# Substitutions in a minibinder against a CAP domain-containing protein

The target is a CAP domain-containing protein from Bacillaceae.

Target sequence: MQEIINGNPQIENPDLIFPGEIIIIPGQGKKIAIPQMDDYENELMRLANEKRREFRLKPLSVDLKLNAAAQKKSSDMMKLQYLSHNSPTYGNPTEMLRNQQISFLTVKENIGAGYKTADEMFDAWMNSAVHRENILNKKATHFGSGYIQGGLHGHYWTLFIVEKNKGG

Starting minibinder, 70 residues: MAYSFSYSANGNDDDDTEEQLLSRMRAVVEEREFIRRQRELGLTSPEQADRLLDRLEREFRRLYRRLRRQ

Here is the predicted structure of the unmutated complex.
Amino acid sequence: MQEIINGNPQIENPDLIFPGEIIIIPGQGKKIAIPQMDDYENELMRLANEKRREFRLKPLSVDLKLNAAAQKKSSDMMKLQYLSHNSPTYGNPTEMLRNQQISFLTVKENIGAGYKTADEMFDAWMNSAVHRENILNKKATHFGSGYIQGGLHGHYWTLFIVEKNKGG
Amino acid sequence: MAYSFSYSANGNDDDDTEEQLLSRMRAVVEEREFIRRQRELGLTSPEQADRLLDRLEREFRRLYRRLRRQ
Repeated sequence: MQEIINGNPQIENPDLIFPGEIIIIPGQGKKIAIPQMDDYENELMRLANEKRREFRLKPLSVDLKLNAAAQKKSSDMMKLQYLSHNSPTYGNPTEMLRNQQISFLTVKENIGAGYKTADEMFDAWMNSAVHRENILNKKATHFGSGYIQGGLHGHYWTLFIVEKNKGG
Repeated sequence: MAYSFSYSANGNDDDDTEEQLLSRMRAVVEEREFIRRQRELGLTSPEQADRLLDRLEREFRRLYRRLRRQ
């Protein structure tokens, strides 16, 4: 640790290393980047669309309201220390999305806690039939994801997947 | 420990099939069991667990009423 601190004088507080910051490993000449939290959200959605392509399904479109809702859900679960589709703050996924003025024909939600990376979360969902079926739904059109680090389980994940109304 | 849950619902309740209603009712049962275990282990406060369990029981009764109408 001290050698890394000495080798990276641009880091004013080593306890506050921000996502995307590049760290130099002394004596090796290597540079590494600290993952950003939005990188995990984007990676989760990328993995989902990659899998959908393998199954010859249409890719889902990112919806900014769904991203915001998923981020709120993950933050709520982390701050209030629960894991459930039924939020004491927002209700169930149907209620939450309606209150966020998101129209849908169907709504699906995958949530997780304790998985440390987007790859780990996605692999666990794909190894579960009910989670996999949500991601591979043929009628789905849009998705959004939320990730936050913290709380009792360390990592909280939400993926919303919807079939949108055409009038929207 | 790492955990995950899944959820699926139609935007219009009238579109729910018997299979979809039964599937959601099974999911509610699984979430109730998880919350009871977390309370038993001291990982969720009794007050928070009771609120979550009450919400899930209301959801189960709502789904059951819908199933009976079909």

All structures and outcomes here are computed predictions, plausible but untested by experiment.

## The helices against the target loop around H85

The first mutant, L56K, scores far below the starting design, which serves as the parent sequence. L56 lies in the binder's second helix and rests against target N86, and with lysine there the binder can no longer be placed reliably. A charge may be hard to accommodate where the helix meets the target loop, or the leucine may be needed for the binder's own fold.

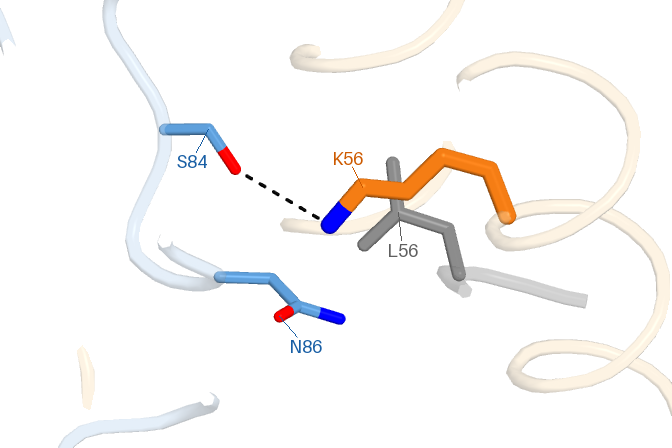
L56K beside target S84 and N86, with the old side chain in gray, the new one in orange and target residues in blue. Dashes in these pictures mark polar contacts in a single prediction; the description keeps to bonds found in a majority of the models.

E31M, in the first helix, also scores far below the parent sequence. The glutamate lies against target H85 and hydrogen bonds to its backbone and to neighbouring S84. Methionine has similar reach but cannot replace a carboxylate as a hydrogen-bond acceptor, which probably explains why no dependable complex emerges.

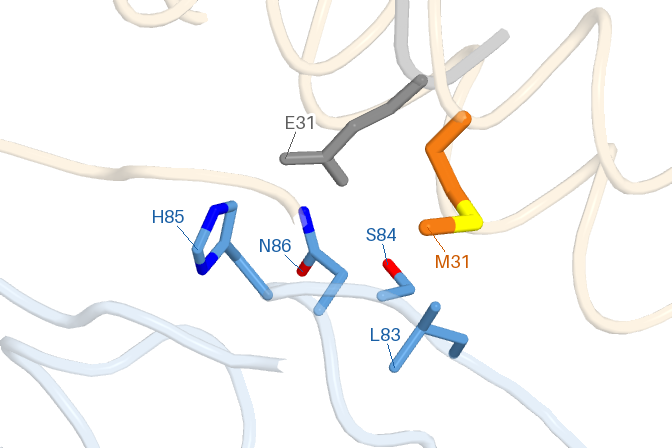
E31M with target L83, S84, H85 and N86.

## The paired strand

S6P scores below the parent sequence. S6 belongs to the binder's first strand, which pairs with a strand of the target, and it touches target V130 and H131 while making backbone hydrogen bonds to H85 and H131. Proline keeps the packing and the H85 bond but loses the bond to H131, as might be expected of a residue without an amide hydrogen. Its neighbours suffer too: binder S4 stops packing against target H131, and binder Y7 loses its backbone bond to target H85.

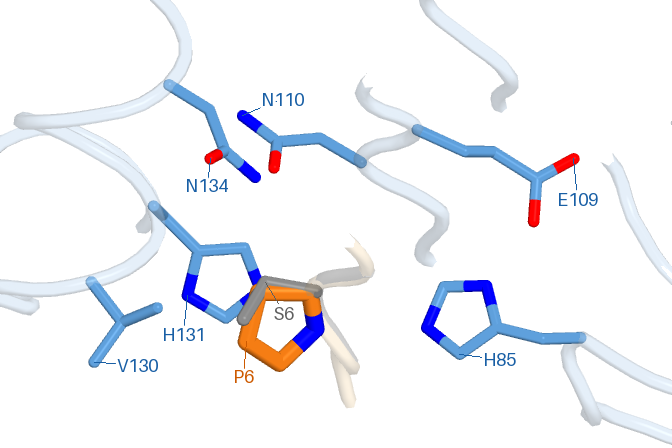
S6P among target H85, V130, H131 and N134.

One position earlier, F5Q likewise scores below the parent sequence. The phenyl ring sits among target L83, H85 and I111. Glutamine preserves the backbone bonds and still reaches H85 and I111, but trades packing against L83 for a hydrogen bond to its backbone. Several contacts shift elsewhere, though the simplest reading is that this largely hydrophobic site prefers a nonpolar ring to an amide.

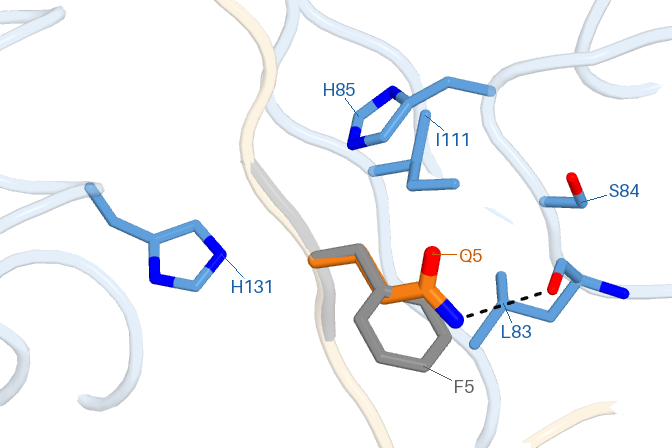
F5Q with target L83, H85, I111 and H131.

With Y3L, the design again scores below the parent sequence. The tyrosine spans target L83 and H153 while its backbone pairs with target A113. Leucine retains everything but the H153 contact, suggesting that the longer reach or flat face of the ring is useful here.

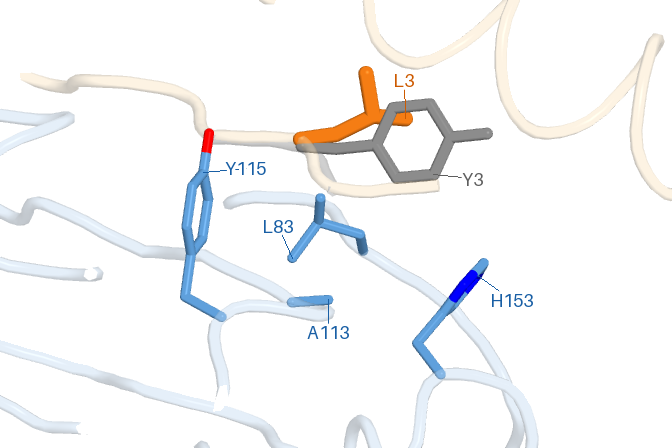
Y3L near target L83, A113, Y115 and H153.

The Y7A mutant scores far below the parent sequence. Y7 lays its ring against target H85 and P93, hydrogen bonds to T94, and uses its backbone to engage H85, E109 and N134. Alanine could in principle make the same backbone bonds, yet the binder's position becomes uncertain. The side chain appears to help seat the strand.

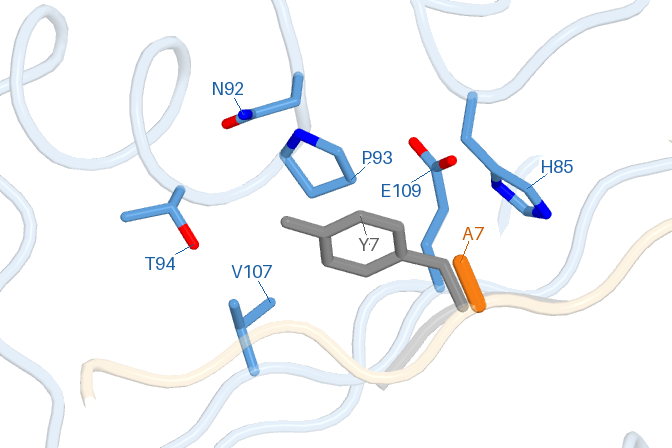
Y7A with target H85, P93, T94 and E109.

## The binder's loops and the end of the strand

T44Q scores about level with the parent sequence and is not carried forward. In the loop between the binder's helices, threonine only grazes target Q81, whereas glutamine hydrogen bonds to that residue's backbone. Meanwhile binder E59 loses its bond to target N92. The changes may offset each other, or both may matter little.

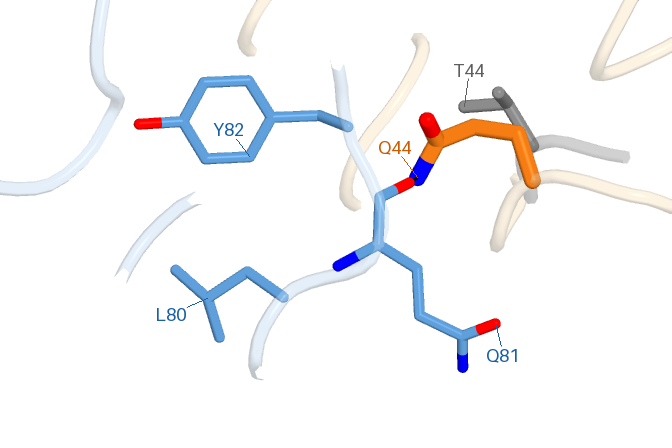
T44Q beside target L80, Q81 and Y82.

At the end of the binder's strand, N10F scores below the parent sequence. Asparagine makes only glancing contact with target L105 and T106, while phenylalanine settles against T106. That added contact does not explain the drop, though a large hydrophobic group may remain too exposed here.

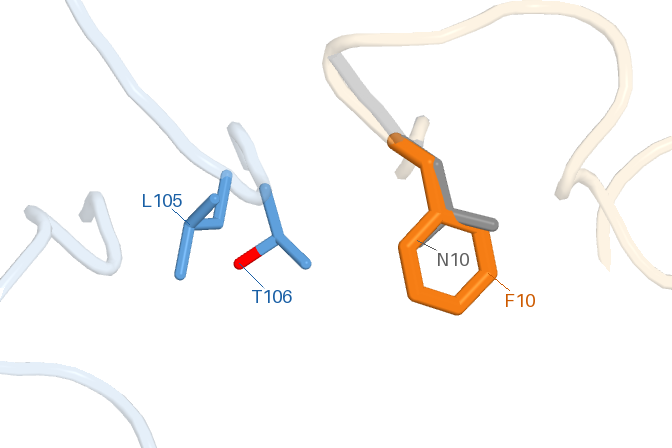
N10F alongside target L105 and T106.

M1Q scores much the same as the parent sequence, which keeps its methionine. Either residue merely brushes target A113, G114 and H153, so the side chain at the binder's N terminus seems to contribute little.

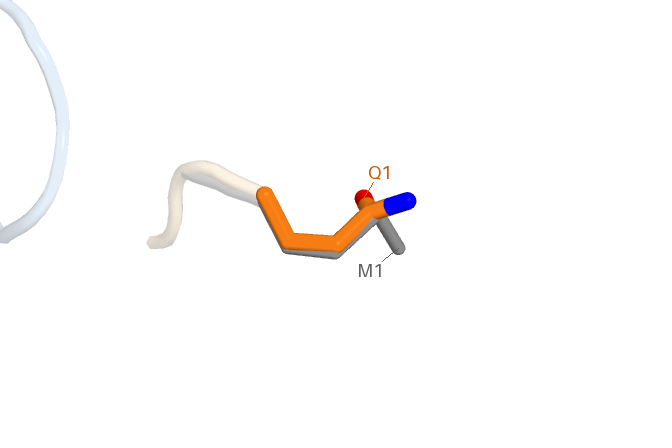
M1Q, with no target residue close enough to be drawn.

## Side chains facing target T94 and L83

A9E scores below the parent sequence. A9 pairs through its backbone with target V107, and glutamate keeps that pairing while adding a hydrogen bond to target T94. Farther away, binder R55 gains a salt bridge to target E95, and binder E59 switches from target N92 to N86. The new polar contacts may not repay the cost of fitting a larger, charged group into alanine's place.

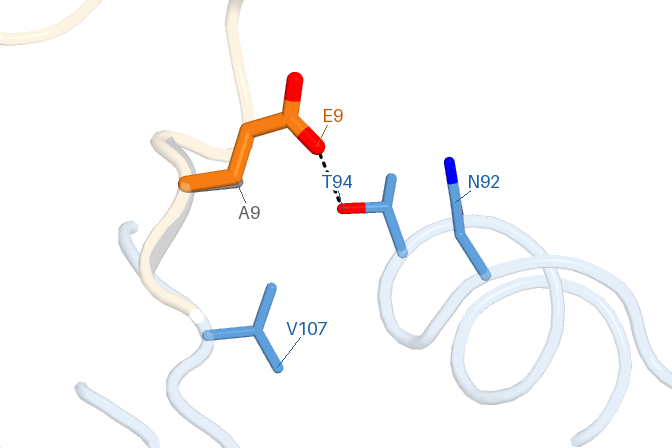
A9E with target N92, T94 and V107.

F5Y scores far below the parent sequence. Only a hydroxyl is added to the ring that lies among target L83, H85 and I111, yet the mutant has no convincing bound arrangement. Taken with F5Q, this suggests a snug site that tolerates polar groups poorly and has little room at the ring's tip.

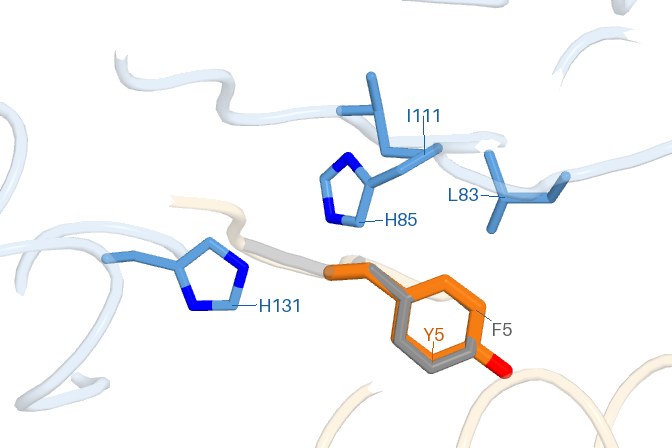
F5Y among target L83, H85, I111 and H131.

In the first helix, F34M scores below the parent sequence. F34 joins binder Y3 and F5 around target L83, whereas methionine finds no lasting contact with the target. A broad, rigid ring probably covers that leucine better than a flexible chain does.

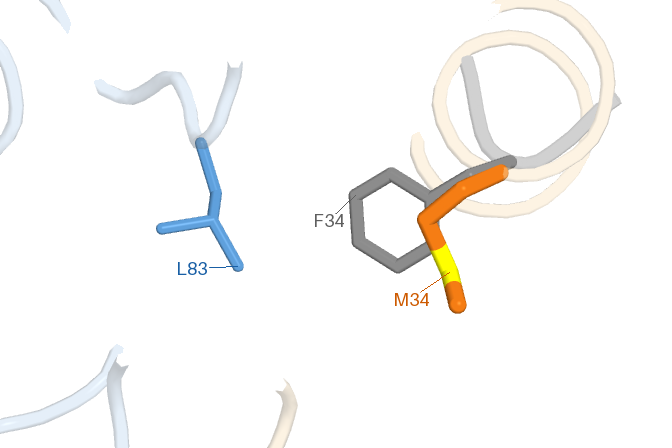
F34M next to target L83.

## The second helix

R62V scores above the parent sequence and is carried forward. Arginine only skims target N92, and valine makes no persistent target contact. Binder E59 moves its hydrogen bond from target N92 to N86, but the same switch accompanies A9E, so it is a weak explanation on its own. The benefit may lie in the binder's own packing or charge, which these contacts do not reveal.

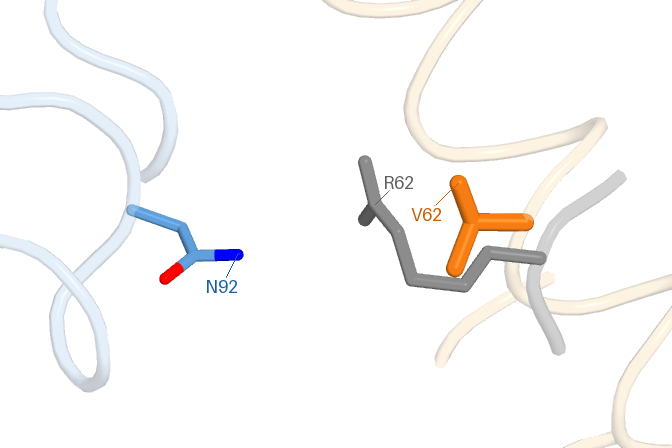
R62V near target N92.

L52V, made on top of R62V, scores far above that parent sequence. Valine touches the same target residues as leucine does in the parent, Y82 and P88, and the gains appear at its neighbours. Binder R51 now lies against target P88 and hydrogen bonds to its backbone, while binder R55 reaches target G91. The shorter side chain plausibly lets the helix settle more closely onto this loop. The parent sequence becomes L52V+R62V.

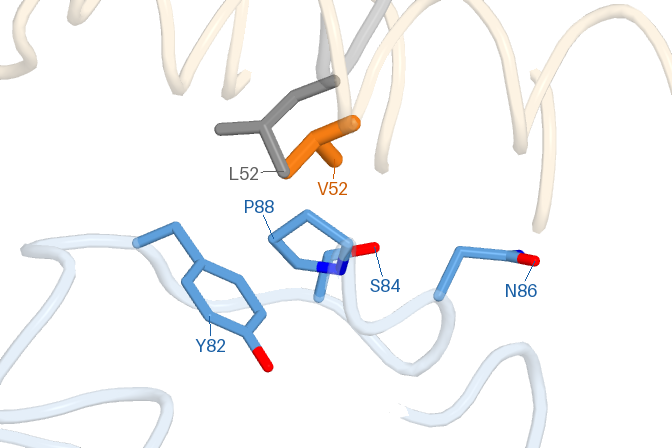
L52V with target Y82, S84, N86 and P88.

## The strand beside target F104 to V107

A9Y scores far below the new parent sequence. The backbone still pairs with target V107, the ring adds packing against target T94 and F104, and binder S8 and N10 gain contacts with target K108. However, binder Y7 loses its hydrogen bond to target T94 and its contact with N92, and binder G11 loses its backbone bond to target R98. The bulky ring seems to displace more useful interactions, and together with A9E it argues for a small residue here.

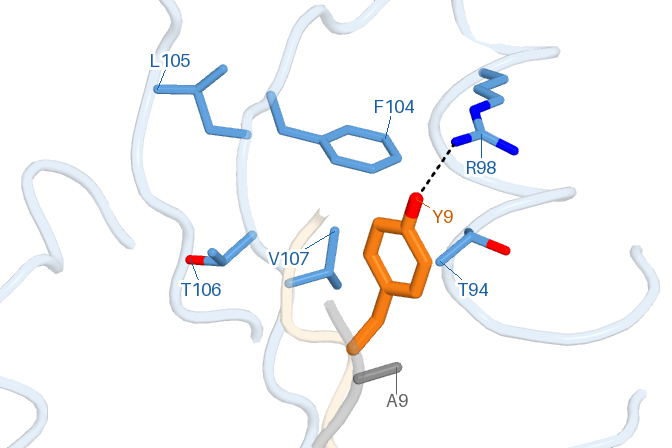
A9Y, with the old binder laid onto the new pose, near target T94, R98, F104 and V107.

Next door, N10W also scores far below the parent sequence. Like phenylalanine before it, tryptophan turns a marginal approach to target T106 into packing, while distant binder L43 loses contact with target L152. A subtle shift of the whole binder is possible, but the local contacts do not account for so large a penalty.

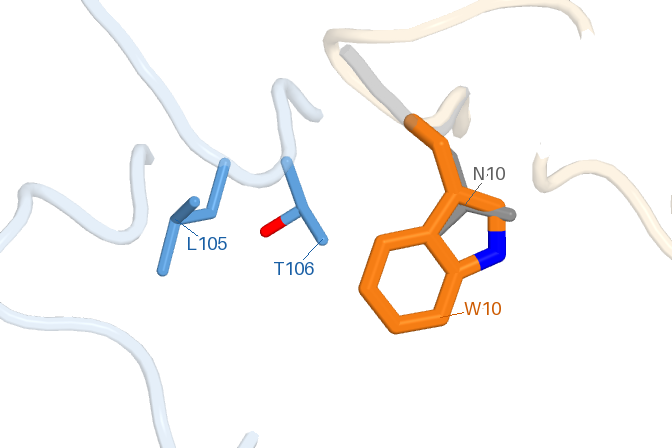
N10W alongside target L105 and T106.

## Around target H85 and H131

The E31S mutant scores far below the parent sequence. Serine touches target S84 but makes neither of glutamate's hydrogen bonds, to S84 and the H85 backbone, and no longer lies against H85. Binder F5 also loses a backbone bond to that histidine. Since methionine offers length and serine polarity, and both fare badly, the position appears to need the two together.

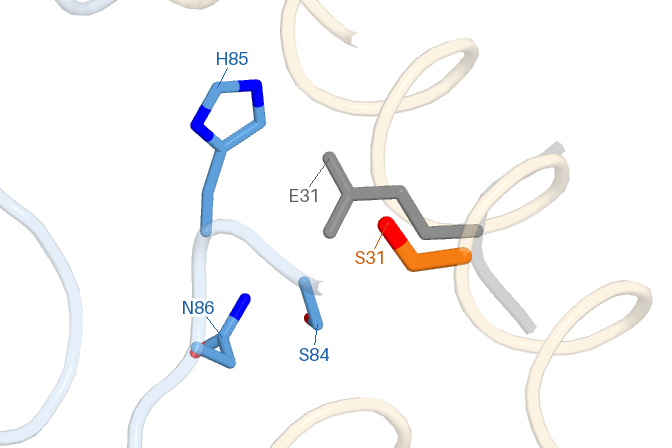
E31S beside target S84, H85 and N86.

With S6L, the design scores far below the parent sequence. Serine fits against target V130 and H131, where the binder's backbone comes close enough to bond to H85 and H131. The leucine mutant gives no trustworthy placement, so its contacts cannot be read, but its branched side chain may hold the strand away from the target helix.

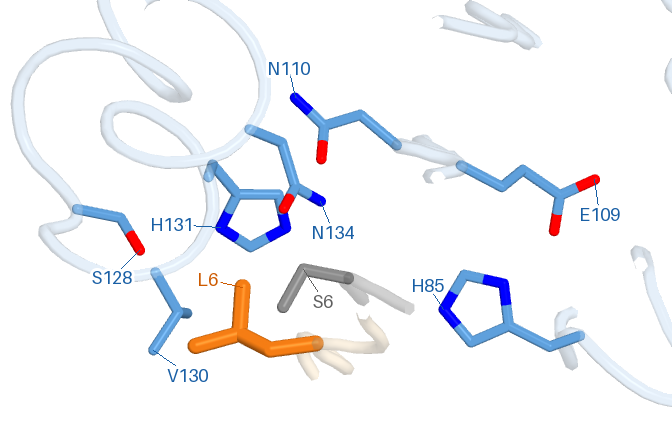
S6L, with the mutant laid onto the earlier design's pose, among target H85, V130, H131 and N134.

Y7T scores below the parent sequence. Threonine maintains the backbone bonds and still touches target H85, but gives up tyrosine's packing against target N92 and P93 and its hydrogen bond to T94. Unlike the alanine mutant, it retains a defined complex, perhaps because a β-branched residue suits a strand. The two substitutions are made in different parent sequences, however, so the comparison is loose.

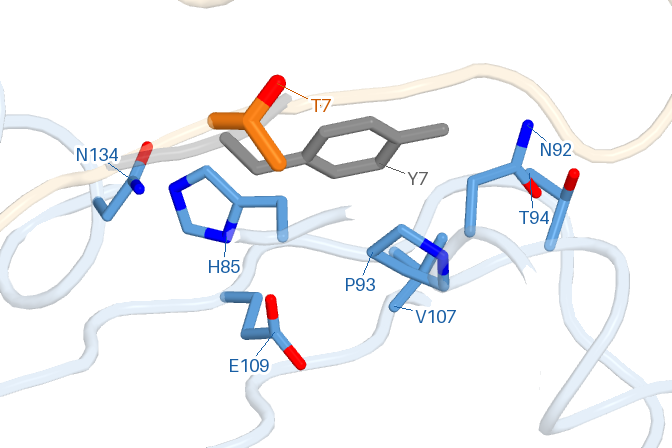
Y7T with target H85, N92, P93 and T94.

## The interface as a whole

The best design is L52V+R62V, which scores far above the starting design and has a confidently predicted interface.

Final sequence: MAYSFSYSANGNDDDDTEEQLLSRMRAVVEEREFIRRQRELGLTSPEQADRVLDRLEREFRVLYRRLRRQ

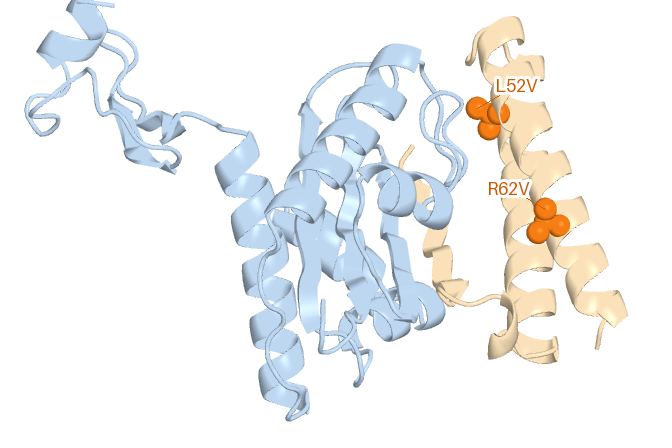
The whole final complex, with the target in pale blue, the binder in pale orange and the side chains introduced by L52V+R62V as orange spheres.

The predictions favor a binder whose backbone pairs with the target strand from L105 to A113 while its helices cover the target loop around H85. Aromatic side chains carry much of the modelled interface: binder Y3 reaches target H153, a phenylalanine at binder position 5 sits among target L83, H85 and I111, and binder Y7 stretches from target H85 to T94. Binder positions 6 and 9 do best with small residues, serine and alanine respectively.

On the first helix, the predictions favor glutamate at 31, long and polar enough to bond to target S84 and H85, and phenylalanine at 34 against target L83. On the second, they favor keeping leucine at 56 and placing a compact valine at 52, with binder R51 and R55 engaging the target loop around P88. Valine is also preferred to arginine at 62, although it has no steady partner on the target.

The changes predicted to be harmful include polar groups at binder position 5, proline or leucine at 6, larger residues at 9, aromatic rings at 10, lysine at 56, and loss of the carboxylate at 31 or the rings at 3, 7 and 34. An added contact is by itself a poor guide against this target, where the largest computed gain comes from shortening a side chain while its neighbours gain contacts.